# Reading a minibinder interface on a DjlA domain

The surface our binder covers combines an N-terminal helix rich in hydrophobic side chains, the loop that follows it, and a neighboring patch of helices and turns. It belongs to a co-chaperone DjlA N-terminal domain-containing protein from Rhodobacterales.

Target sequence: MWHKILKIFDSEQEMNDITGAEAIAAILVRAAKTDGVYTESEIRLIDTILSKQMQFGIENALKLRSRGEILEREINDNVQLTRIIKNEIPYENRHELVQQLWQIIMDDEIRTPEENKLMRVLVHLLGINDVQSAKARSKALMLKKQKTNLTQKEH

The binder is a three-helix, 77-residue miniprotein that starts as: QTELISFIGSAYFYYQEKARKGEITEEDLKEMERILESSVKKAEEFEKEAKTEEEKKTLFNLKFALKIFFRLIKKLQ

Predicted starting complex, target first:
């Protein structure tokens, strides 16, 4: 039974105690907390991101974010978290993660040096170059503007 | 297929919490094995039909959820 099941996993044999999903959740939480304010808007954004990224529903996203909050407090080392992500998450999905990190950073309207420094570090550790990070940032800004326009129309 | 991913995720968190409390029984392990085996069969069928980039992303997420669930089972044995 187990040897047949292992075929589906493309022969990868990583036995991490922390899953790539949990590491993603921890990184998203860290980005949200960088300026010292962890808002309900950022929490809802993280839950939406996790639900859409993992495709496992909002209730599981809430549970995953809760795990991410614990891990964010326990693991200060961005190298450790991003290594787990790189080992388990393909480049294309890591590119999307960088966009999602930019969405979180932009949510509170506050520009801080700490947020910019964190993004530079995370983008580098995830193996995403500056050109791709700039494209991800532009897309995040565009999505934020679309969200703002929809909210104004509904009123 | 996203419904299957959600089911596996729910099962994972249910059994993970039960394991954290030291409450996993032999019957729980048997049920987890049945869930994994059934879900792997469904994933294999979906893999044969997955063609679009969206379907390939869903297949990746399904395999990822199955890997996490399998790791939990192995940890408990």

Every structure here is a prediction, and effects on binding are computed from those structures rather than measured. Each mutant is built on, and compared with, the best design so far, called the incumbent. Replacements are always in the binder.

## 1. What does F13->H do?

The modelled interface deteriorates sharply. Binder F13, on helix 1, lies against target N60, K63 and L64, whereas the histidine mutant cannot be placed on the target with confidence. A smaller, more polar ring is probably a poor partner for leucine and the hydrocarbon stem of lysine.

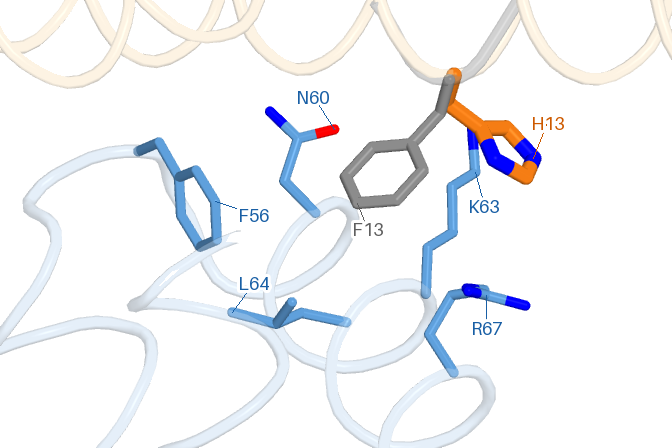
F13->H laid onto the earlier design's pose near target N60, K63 and L64, with the old side chain gray, the new one orange and target residues blue. Here and below, any dashes link polar atoms that lie close in one sampled model; the text follows the consensus of the predictions, so the two can differ.

## 2. How does T58->L + K67->H fare?

Here the modelled interface deteriorates severely, leaving no reliable pose. On binder helix 3, T58 hydrogen-bonds to target Q55 and K67 rests against target F9. Leucine cannot make that bond, and histidine lacks lysine's flexible reach, so either replacement could be responsible.

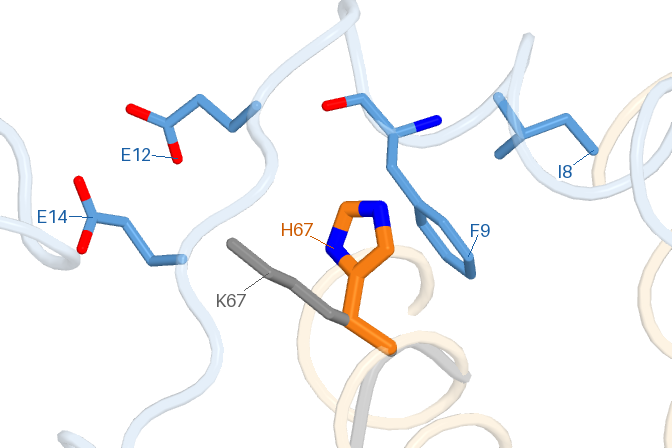
K67->H laid onto the earlier design's pose, with target I8, F9, E12 and E14.

## 3. What comes of G9->W + E44->L?

The modelled interface improves, and this mutant becomes the incumbent. Binder G9 only grazes target F56 and N60, while tryptophan settles against both and reaches A21. On binder helix 2, L44 keeps glutamate's contact with target I8 but offers it a nonpolar partner.

Filling space and matching hydrophobic surfaces are both plausible gains, though neither is tested alone. Target F56 does lose its contact with binder I5 and its backbone hydrogen bond with binder S6.

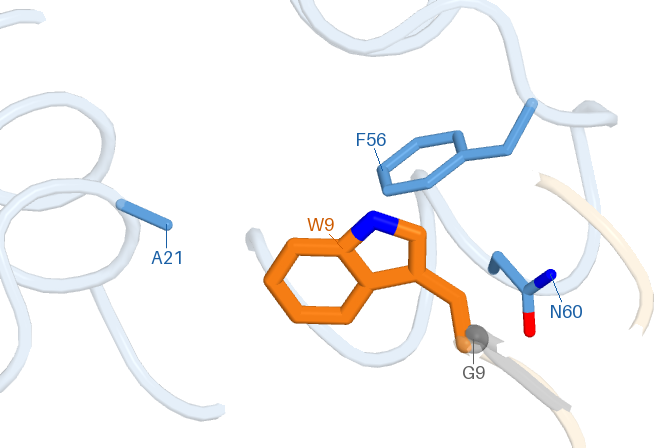
G9->W with target A21, F56 and N60.

## 4. What happens with S6->N?

An improvement in the modelled interface makes this the new incumbent. Binder S6 touches target F56, hydrogen-bonds to the G57 backbone, and bonds to N60 through its own backbone. Asparagine keeps all of this and adds a side-chain hydrogen bond to target N60. Its slightly longer amide, both donor and acceptor, appears to suit this polar spot.

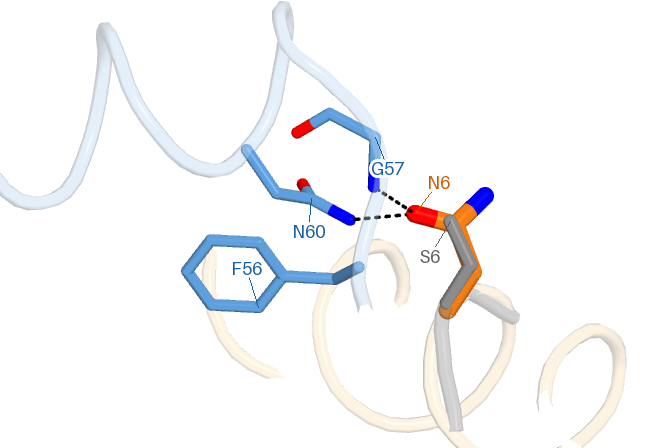
S6->N with target F56, G57 and N60.

## 5. Does F64->R make a difference?

The modelled interface is essentially unchanged, so the incumbent stays. Binder F64, on helix 3, sits among target A21, M54 and I89. Arginine keeps M54 and gives up the others for a salt bridge with target E88. The new charge pairing may roughly offset the lost hydrophobic contact.

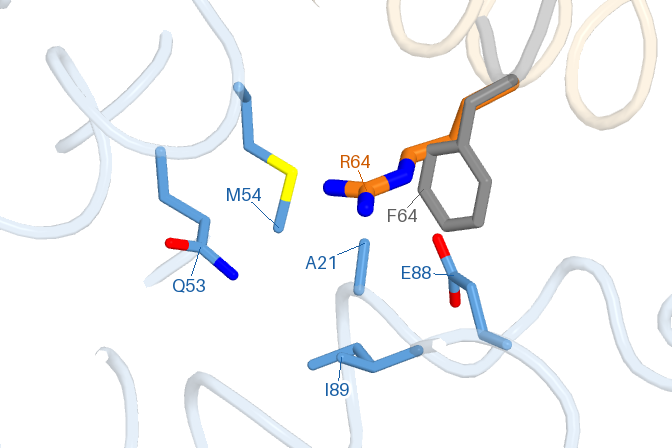
F64->R with target A21, M54, E88 and I89.

## 6. How does V40->M + R71->D turn out?

The modelled interface holds level, and the pair is set aside. On binder helix 2, methionine extends valine's contact with target I5 to I8. On helix 3, aspartate still touches target M15 but loses arginine's salt bridge with E88 and hydrogen bond to the N16 backbone. Either these bonds matter little or other contacts compensate, including a new one between binder K74 and target M15.

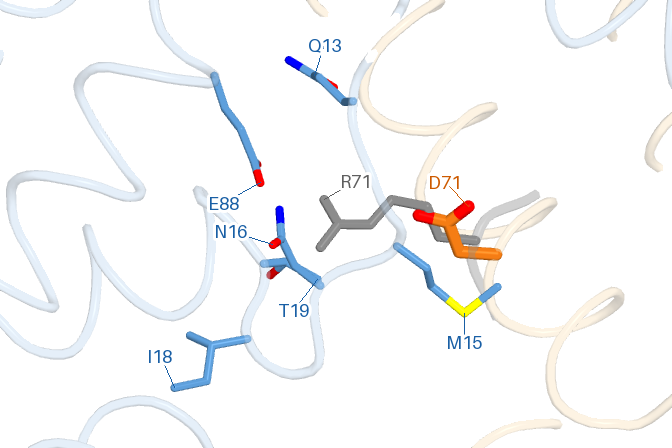
R71->D with target M15, N16 and E88.

## 7. What is the effect of E37->L + F60->E?

Little changes in the modelled interface, and the incumbent remains. Binder position 37, on helix 2, switches from target M1 to W2. Binder F60, on helix 3, leans on target P90, while glutamate finds no lasting partner. The proline contact seems dispensable, unless leucine's contact with target W2 makes up for it.

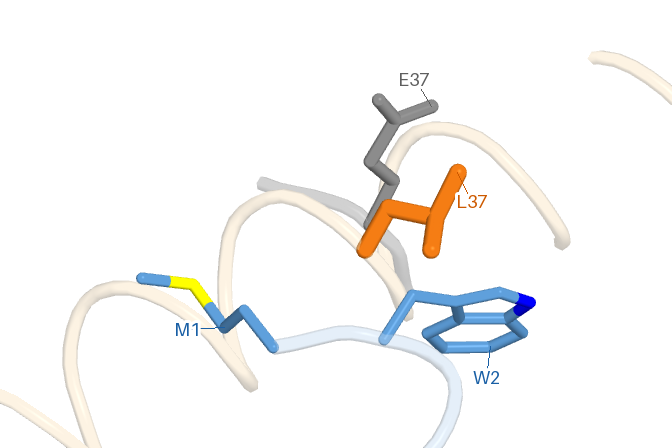
E37->L with target M1 and W2.

## 8. Where does F13->M + F60->L lead?

The modelled interface deteriorates, and the mutant is dropped. Binder M13 keeps target K63 and L64 but loses N60, as does binder W9. Binder L60 loses target P90. Since mutant 7 tolerates losing that proline contact, suspicion falls on position 13, where a flexible chain may cover less than a flat ring. The pairing leaves this unproven.

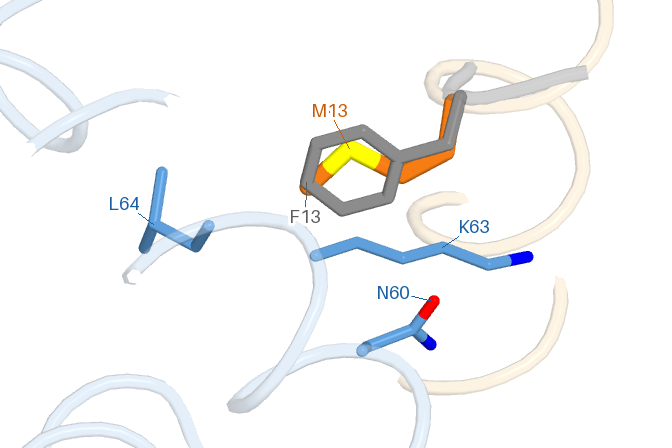
F13->M with target N60, K63 and L64.

## 9. What does N6->H + F13->S bring?

It brings a steep deterioration of the modelled interface, with no trustworthy pose. Both replacements sit on helix 1, where binder N6 and F13 share target N60 as a partner. Histidine may not reproduce the amide's hydrogen bonds, and serine is probably too small to cover target K63 and L64. Their effects cannot be separated.

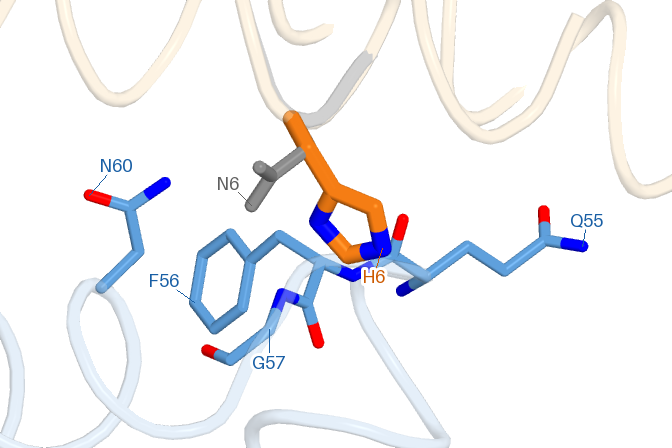
N6->H laid onto the earlier design's pose, with target F56, G57 and N60.

## 10. Does Q16->F + K57->L shift anything?

The modelled interface stays about the same, and neither replacement is kept. Binder Q16, on helix 1, skims target E22 and R67, and phenylalanine makes fuller contact with R67. On helix 3, binder K57 brushes target Q55 and E96, while leucine brushes only Q55. Both positions appear peripheral.

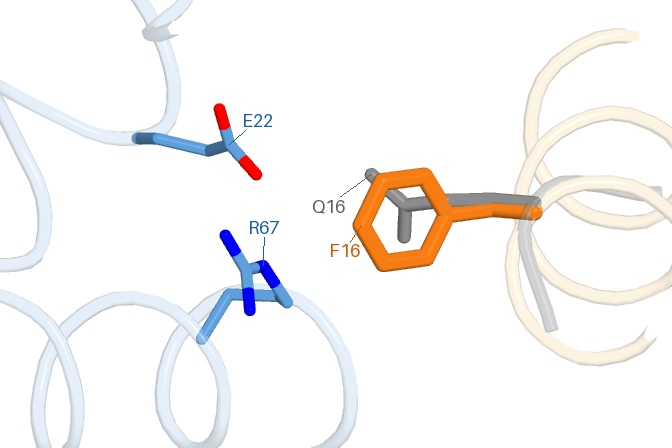
Q16->F with target E22 and R67.

## 11. How about E37->K + F64->R?

Again the modelled interface holds steady, leaving the incumbent in place. Binder position 37 touches target M1 with either charge. Binder R64 keeps target M54 and loses A21 and I89, this time without a salt bridge to E88. That weakens the trade-off proposed for mutant 5, and the contacts do not explain why the loss costs so little.

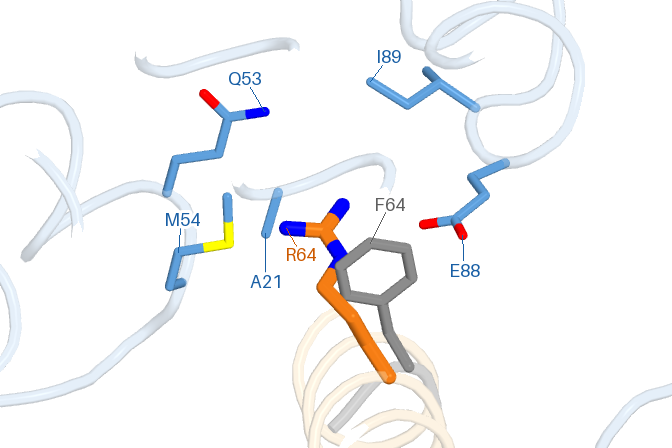
F64->R with target A21, M54, E88 and I89.

## 12. What follows from N6->K?

The modelled interface deteriorates badly. Binder K6 still touches target F56, but asparagine's hydrogen bonds to G57 and N60 are gone. Binder T2 also loses target Q55, and binder W9 loses target N60. Serine and asparagine both bond here, which suggests that the site needs a short polar group and that lysine overshoots it.

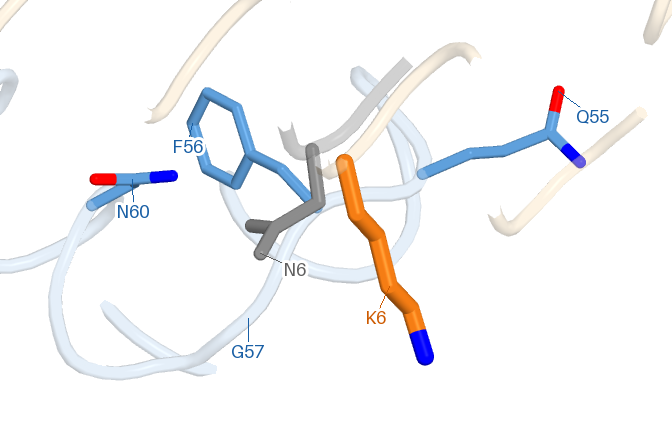
N6->K with target F56, G57 and N60.

## 13. Does E33->D + K57->A matter?

The modelled interface hardly moves, so the pair is not adopted. Shortening binder E33, on helix 2, ends its steady contact with target W2. Binder A57 retains only a glancing contact with target Q55. Neither original side chain seems to contribute much.

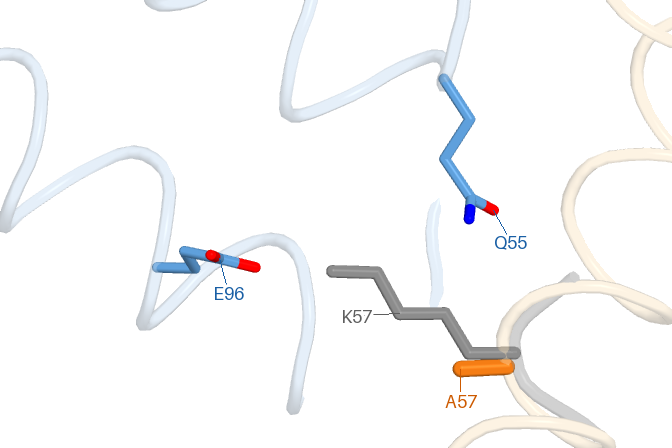
K57->A with target Q55 and E96.

## 14. What results from N61->A + F64->Y?

With this pair the modelled interface improves, and the mutant takes over as incumbent. On binder helix 3, A61 still touches target Q55 but gives up asparagine's hydrogen bonds to Q55 and the Q53 backbone. Binder Y64 keeps phenylalanine's contacts with target M54 and I89, and adds hydrogen bonds to E88 and the backbone of G20 and A21.

Tyrosine plausibly suits a site with hydrophobic walls and polar groups within reach of its hydroxyl. Alanine may also help, as neither replacement is tested alone.

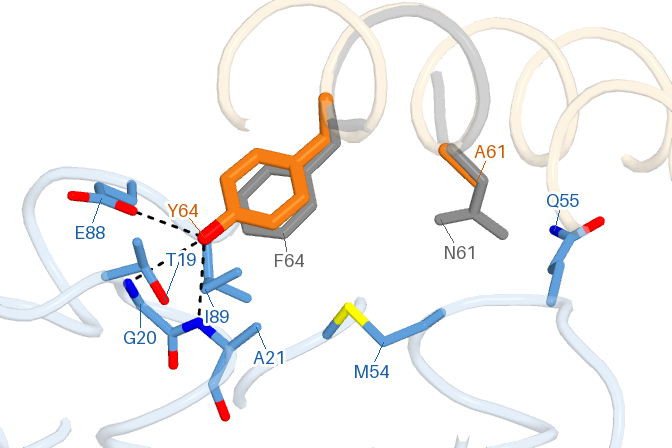
N61->A + F64->Y with target G20, A21, M54, Q55, E88 and I89.

## 15. What does I5->V change?

The modelled interface is much as before, and isoleucine stays. Either side chain at this position on binder helix 1 rests against target Q55, so the extra carbon seems to add little. Binder W9 loses its contact with target N60 at no evident cost.

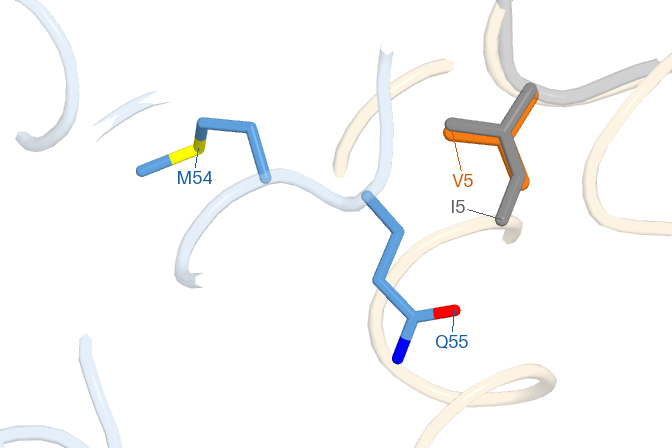
I5->V with target M54 and Q55.

## 16. How does K67->M + K74->H play out?

There is no clear change in the modelled interface, and the incumbent stands. On binder helix 3, M67 keeps lysine's contact with target F9 and adds Q13, while H74 sits more firmly against target M15. These extra contacts bring no apparent gain, but a positive charge looks unnecessary at position 67.

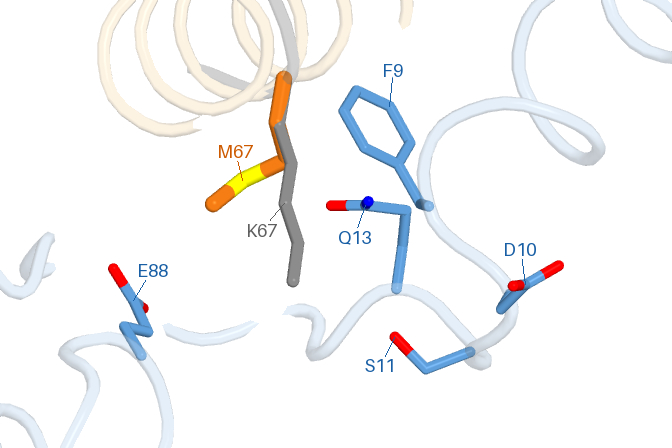
K67->M with target F9 and Q13.

## What this target wants from a binder

The best design is mutant 14, carrying S6->N + G9->W + E44->L + N61->A + F64->Y. Its modelled interface is confidently predicted and greatly improved over the start.

Final sequence: QTELINFIWSAYFYYQEKARKGEITEEDLKEMERILESSVKKALEFEKEAKTEEEKKTLFALKYALKIFFRLIKKLQ

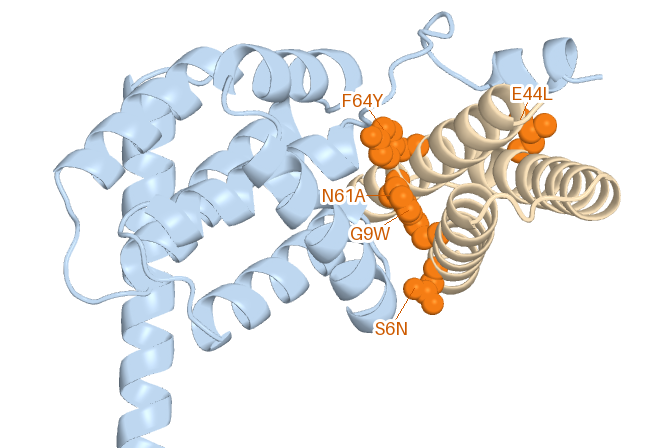
The whole final complex, with the target pale blue, the binder pale orange and side chains that differ from the start as orange spheres.

On binder helix 1, the predictions favor a short hydrogen-bonding side chain at position 6, with asparagine preferred, and phenylalanine at 13. Both meet target N60. Tryptophan at binder position 9, against target F56, is favored together with leucine at 44, against target I8.

On binder helix 3, they favor tyrosine at 64 together with alanine at 61, combining hydrophobic contact with hydrogen bonds to target G20, A21 and E88. Binder L36, L66, F70 and I73 cover the target's hydrophobic N-terminal stretch, although their importance is untested.

The predictions argue against lysine at binder position 6, histidine at 13, and the pairing of L58 with H67. Every mutant lacking F13 fares worse. Binder positions 16, 33, 37, 57 and 74 look more forgiving, with no predicted gain from the replacements tried there.